# A helical minibinder against a MoaD/ThiS family protein

The starting design was an 83-residue minibinder that laid its second and fourth helices against a largely helical face of the target, a MoaD/ThiS family protein from Eubacteriaceae. All structures and binding effects described here were computed, not measured.

Target sequence: MICVKYKGELRNITGAEVENIECRNMKELLLLLRKKYGRKALKAMQRCHIVVNGKRADSNFKFKDRDEVVFIPVCCGG

Starting design: NNLSKEERREIKRKLYRRYAELILEALEKGEVEIAEDYFFKFLMAVADDEDEEEEEYWKQVGLSLVKGSESLMKLFNIFYGNQ

A model of the two together, with the target as the first chain:
């Protein structure tokens, strides 16, 4: 069980600030979110840094129980 | 963008074919984690395709590539599993 936090555009798309999700790794998380929230979520995730427990992570990251995943928008001035 | 619609379509098809080739090569070498990375990228690219017929075609290609791999089938089913 991991804790996923959404900011900015993703918060609006998901309608949630926080979601608890059962998945094993980042690839599964990204596929689940794309399925659940659609192409808008995919596009928004591409505009985010993904941080796990305060450290930037990529699609190869494997979760431990209670990991905290935060999608942080890349600020581009627009 | 000076590319025609047909040229953009062929670029996408070349990308999908390239991922398919990389997946098969990794599986032949027993490099399952590398195959998973390419297959993840393949799925994300195909799911983003606006053409429903192209998505269905490449979805079926993806399925045929990974039927013999339990871990890759799990990724496929998370995204395309019947509900």

The binder's Phe40, Leu43, Leu75, Ile78 and Phe79 gathered around target Leu31, while its Met44 rested against target Leu42. At the rim, binder Glu33, Asp48 and Glu55 formed salt bridges with target Lys62, Lys43 and Arg39, respectively. Every substitution below was made in the binder.

## Glutamate 36 to glutamine

Changing glutamate 36 to glutamine, in helix 2, was predicted to diminish binding. Glu36 had only grazed target Lys27, yet the variant could not be placed confidently. Attraction between the opposite charges may have helped even without a salt bridge.

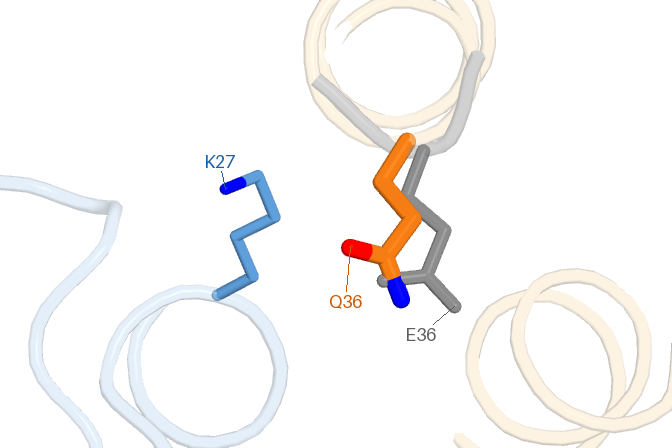
Glutamate 36 to glutamine near target Lys27, with the old side chain gray, the new one orange and the target's residues blue. Dashes in these pictures mark polar contacts in a single prediction; the text goes by what most predictions agree on, which may be fewer bonds.

## Aspartate 48 to glutamate and glutamate 55 to histidine

Together, these substitutions left predicted affinity about level and were not kept. Glu48 still touched target Leu42 but traded the Lys43 salt bridge for a hydrogen bond to Gln46. In helix 3, His55 lost the bridge to target Arg39, which binder Glu50 now leaned against. Gains and losses may have cancelled.

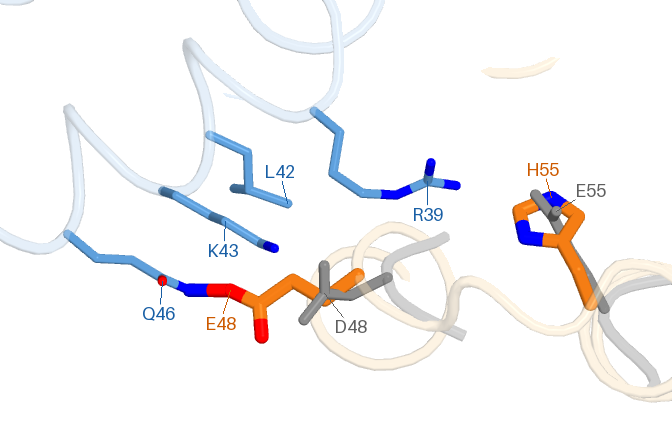
Aspartate 48 to glutamate and glutamate 55 to histidine, with target Arg39, Leu42, Lys43 and Gln46.

## Isoleucine 78 to lysine

Lysine at position 78 came out behind in the prediction. From helix 4, the isoleucine had lain against target Glu28, Leu31 and Leu32; the variant had no reliable placement. A charged amine was probably a poor neighbor for those leucines.

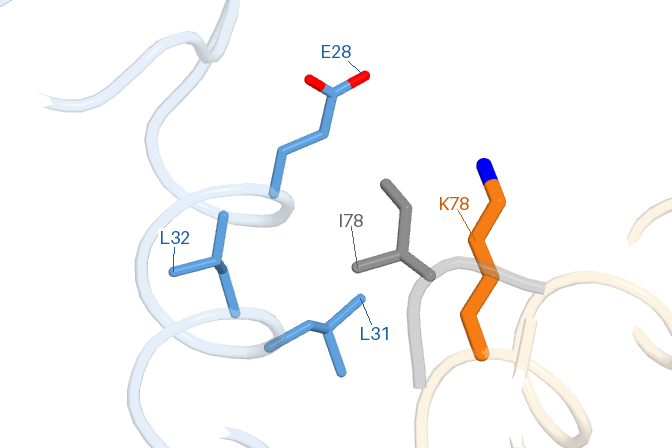
Isoleucine 78 to lysine beside target Glu28, Leu31 and Leu32.

## Aspartate 49 to threonine and isoleucine 78 to proline

This step made no appreciable difference to predicted binding, so the starting design stayed. Backbone hydrogen bonds from binder positions 47 and 49 to target Arg39 disappeared, and Pro78 merely brushed target Lys35. The contacts do not explain this tolerance, but it suggests that lysine's charge had mattered more than the loss of isoleucine.

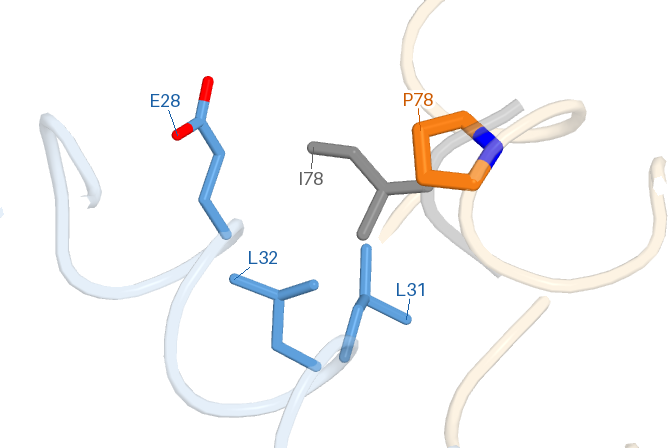
Isoleucine 78 to proline, with target Glu28, Leu31 and Leu32.

## Phenylalanine 40 to methionine

Predicted affinity fell on changing phenylalanine 40 to methionine. The ring had nestled among target Lys27, Leu30, Leu31 and Ser59, and without it the binding mode became uncertain. A flexible chain presumably could not reproduce that broad, flat surface.

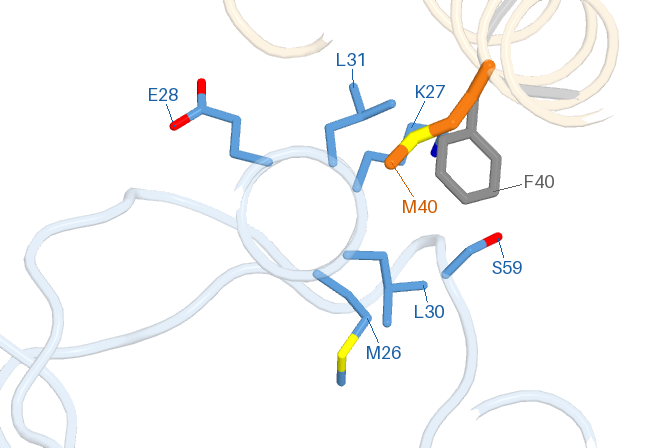
Phenylalanine 40 to methionine, overlaid on the earlier pose, near target Lys27, Leu30, Leu31 and Ser59.

## Phenylalanine 40 to leucine

Leucine at the same position was inferior by the score, and no dependable complex emerged. Though hydrophobic, leucine is shorter and branched, and probably filled the ring's space poorly.

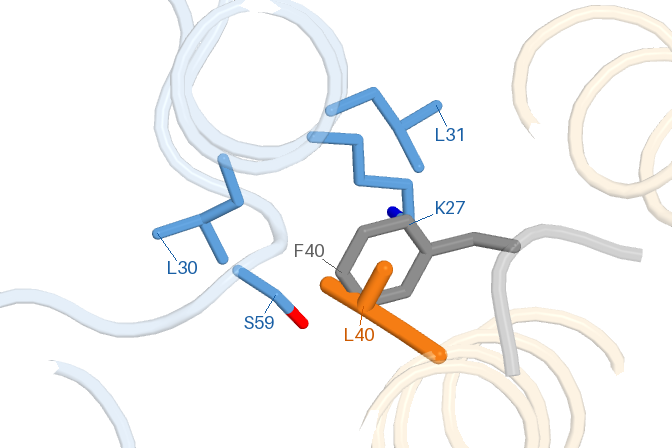
Phenylalanine 40 to leucine among target Lys27, Leu30, Leu31 and Ser59.

## Phenylalanine 40 to tryptophan

Tryptophan here was predicted to destabilize the complex, again leaving the placement unresolved. Since a larger aromatic lost out as the aliphatic residues had, the site seemed to select for phenylalanine's size and shape.

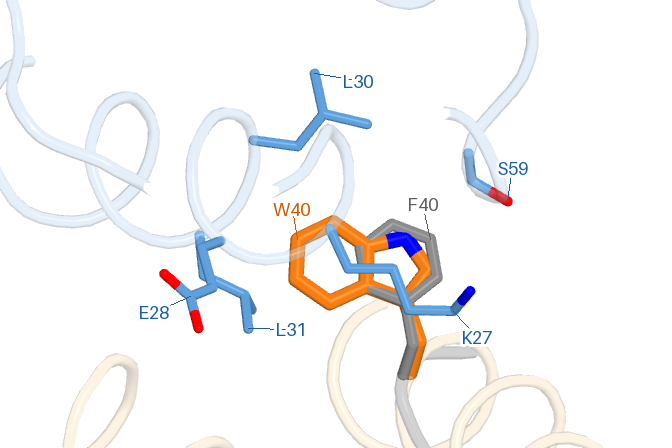
Phenylalanine 40 to tryptophan, overlaid on the earlier pose, near target Lys27, Leu30, Leu31 and Ser59.

## Lysine 74 to arginine

Changing lysine 74 to arginine, in helix 4, was predicted to boost binding and gave the best design so far. The lysine had sat near the like charge of target Arg24. Arginine stayed close, but lay against that side chain and formed a salt bridge with target Glu28; binder Met44 also reached target Leu31. Flat guanidinium groups can associate despite their charge, especially beside a carboxylate, which may explain the gain.

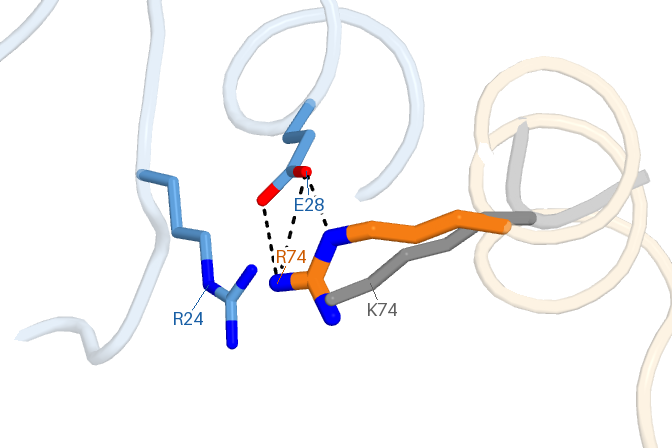
Lysine 74 to arginine, with target Arg24 and Glu28.

## Leucine 75 to aspartate

With Arg74 carried forward, aspartate at position 75 made predicted affinity fall sharply. Leu75 had covered target Leu31, and the variant found no convincing orientation. Burying a carboxylate against leucine would cost hydration with little in return.

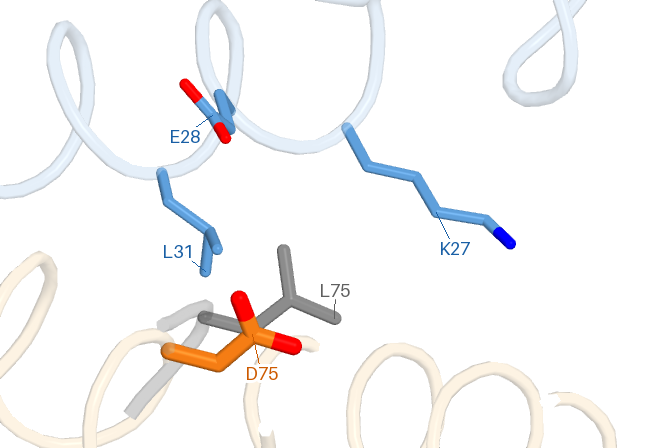
Leucine 75 to aspartate near target Lys27, Glu28 and Leu31.

## Leucine 43 to glutamate and aspartate 48 to leucine

This pair came out far behind in the prediction, without a trustworthy arrangement. Binder Leu43 had touched target Leu31, while Asp48 had bridged to target Arg39 and Lys43. Adding charge to the hydrophobic center, removing it from the rim, or both could have been responsible.

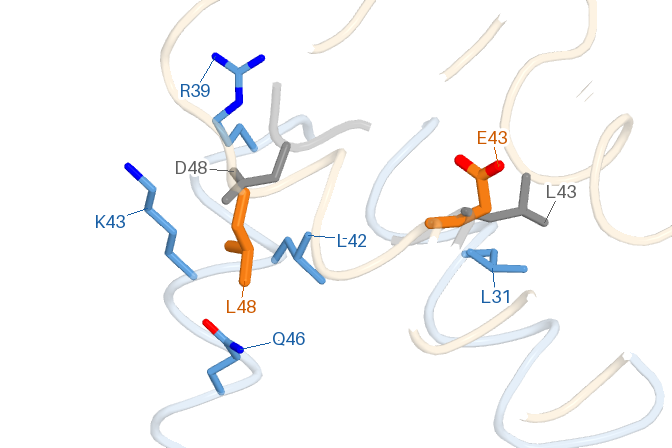
Leucine 43 to glutamate and aspartate 48 to leucine, with target Leu31, Arg39, Leu42, Lys43 and Gln46.

## Aspartate 48 to alanine

Alanine at position 48 was predicted to diminish binding. It kept the contact with target Leu42 but lost the salt bridges to Arg39 and Lys43. The negative charge, which the earlier glutamate had preserved, therefore seemed useful.

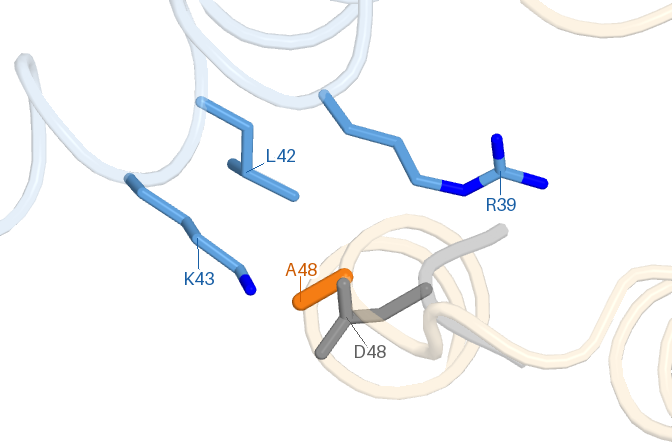
Aspartate 48 to alanine beside target Arg39, Leu42 and Lys43.

## Arginine 74 to proline

Proline in place of Arg74 was predicted to destabilize the complex severely, and its geometry became uncertain. Proline could not reproduce the interactions with target Arg24 and Glu28 and, lacking an amide hydrogen, may also have disturbed helix 4.

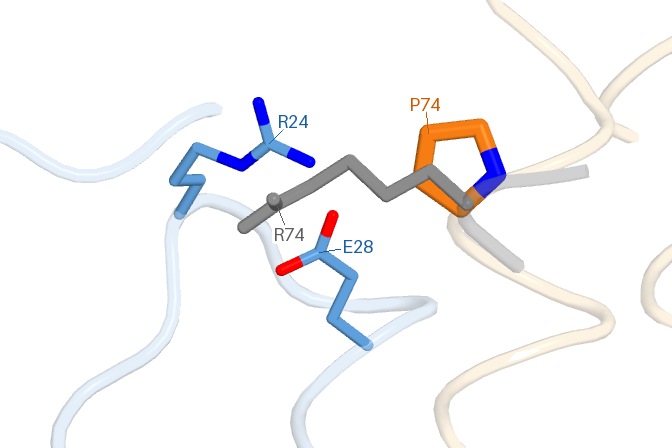
Arginine 74 to proline near target Arg24 and Glu28.

## Leucine 43 to arginine and aspartate 49 to glutamate

This combination was far inferior by the score and could not be positioned reliably. Leu43 had met target Leu31, and Asp49 had made a backbone hydrogen bond with target Arg39. Charge at position 43 was the likelier culprit, given the conservative change at 49, but neither was tested alone.

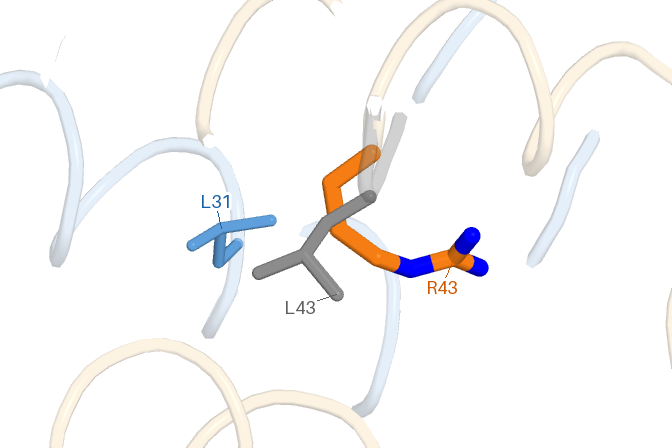
Leucine 43 to arginine beside target Leu31.

## Leucine 75 to serine

Predicted affinity fell steeply with serine at position 75, and no clear binding mode remained. As both a neutral polar residue and a charged one fared badly, the loss of hydrophobic cover for target Leu31 was the probable common cause.

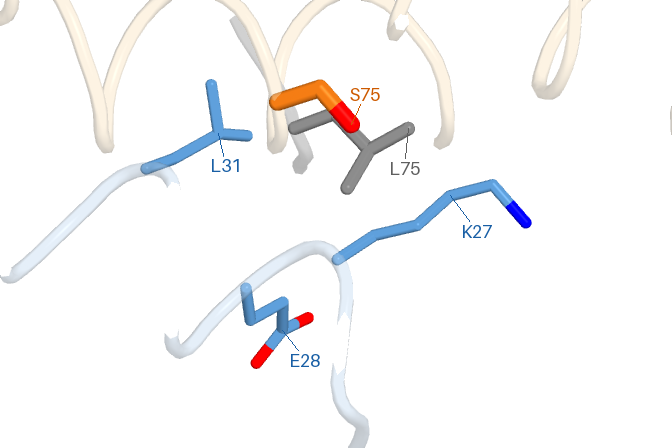
Leucine 75 to serine, with target Lys27, Glu28 and Leu31.

## Phenylalanine 40 to leucine and arginine 74 to alanine

These substitutions were predicted to diminish binding greatly, leaving the placement in doubt. They removed both the ring beside target Leu30 and Leu31 and the partner of target Glu28. Leu40 had already been unfavorable alone; Ala74 plausibly added to the loss.

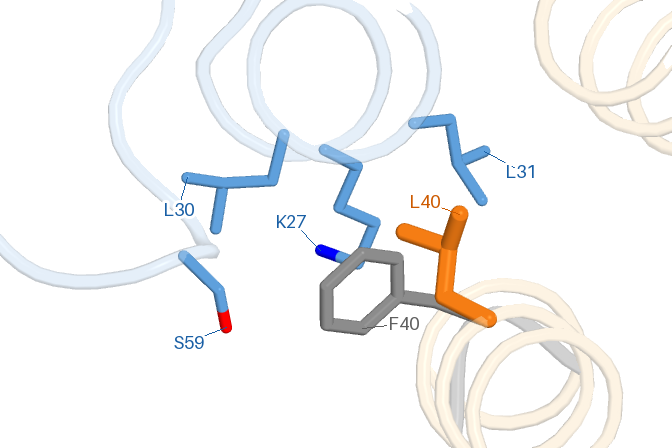
Phenylalanine 40 to leucine, overlaid on the earlier pose, with target Lys27, Leu30, Leu31 and Ser59.

## Glutamate 50 to tyrosine

Tyrosine at position 50, in the loop after helix 2, came out ahead in the prediction and joined Arg74 in the best design so far. Glu50 had skimmed target Arg39, and Tyr50 only skimmed target Arg34. Binder Ile78 gained contact with target Leu31, while Phe79 lost its packing against target Leu31, Arg34 and Lys35. These shifts offer no clear explanation for the gain.

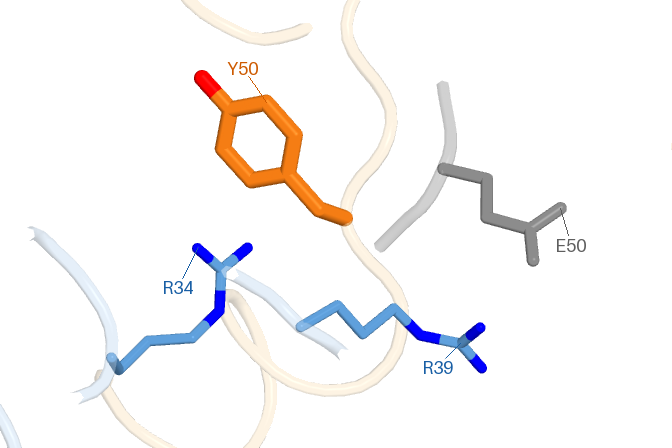
Glutamate 50 to tyrosine near target Arg34 and Arg39.

## Methionine 44 to tyrosine

Changing methionine 44 to tyrosine left predicted binding essentially unchanged and was not carried forward. Methionine had touched target Leu31 and Leu42, whereas tyrosine retained only Leu42. This position seemed less particular about shape than position 40.

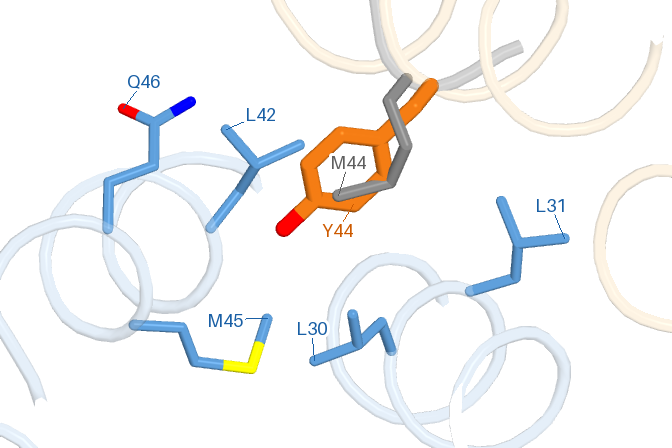
Methionine 44 to tyrosine among target Leu30, Leu31, Leu42, Met45 and Gln46.

## Tyrosine 50 to aspartate and phenylalanine 79 to leucine

Predicted affinity rose greatly with this pair, and both were kept. Where tyrosine had made only glancing contact, Asp50 formed salt bridges with target Arg39 and Lys43. Leu79 settled against target Leu31 and Arg34, replacing Phe79's backbone hydrogen bond to target Lys35.

Binder Met44 also reached target Leu30, and Asp48 and Asp49 gained backbone hydrogen bonds with target Lys43 and Arg39, respectively, although Glu33 lost its bridge to target Lys62. Better charge pairing and a closer hydrophobic fit may both have contributed; the step did not separate them.

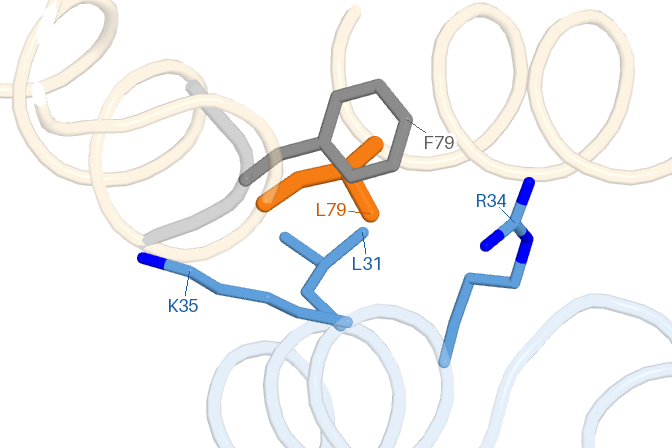
Phenylalanine 79 to leucine beside target Leu31, Arg34 and Lys35.

## The final design and what the target wants

The best design overall carried lysine 74 to arginine, glutamate 50 to aspartate and phenylalanine 79 to leucine. It came out far ahead of the start in the prediction, with a confidently modelled interface.

Final design: NNLSKEERREIKRKLYRRYAELILEALEKGEVEIAEDYFFKFLMAVADDDDEEEEEYWKQVGLSLVKGSESLMRLFNILYGNQ

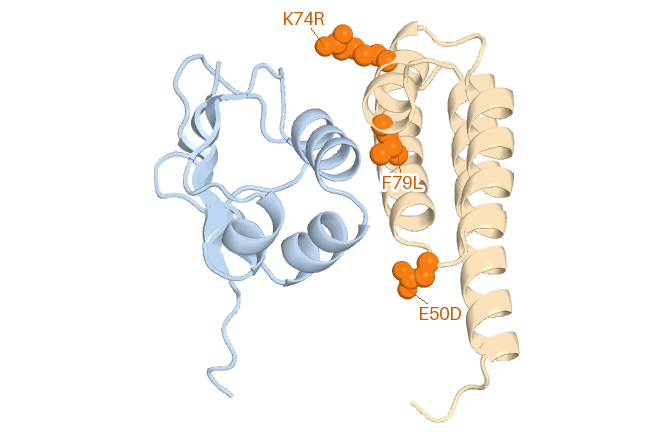
The final complex, with the target pale blue, the binder pale orange and side chains that differ from the start as orange spheres.

The predictions favored a snug hydrophobic cluster around target Leu31, built from binder Phe40, Leu43, Met44, Leu75, Ile78 and Leu79. Phenylalanine outperformed every alternative tried at 40, as did leucine at 75, while 44 and 78 allowed some latitude.

Around that center they favored complementary charge. Binder Asp48, Asp50 and Glu55 faced the target's basic patch of Arg34, Arg39 and Lys43, supported by backbone hydrogen bonds at binder positions 47 to 49. Binder Asp37 paired with target Lys27, and binder Arg74 with target Glu28.

The predictions argued against polar residues at 75, lysine at 78, proline at 74 and neutralizing the acids at 36 or 48. Charge at 43 also looked unfavorable, though that evidence came only from paired substitutions.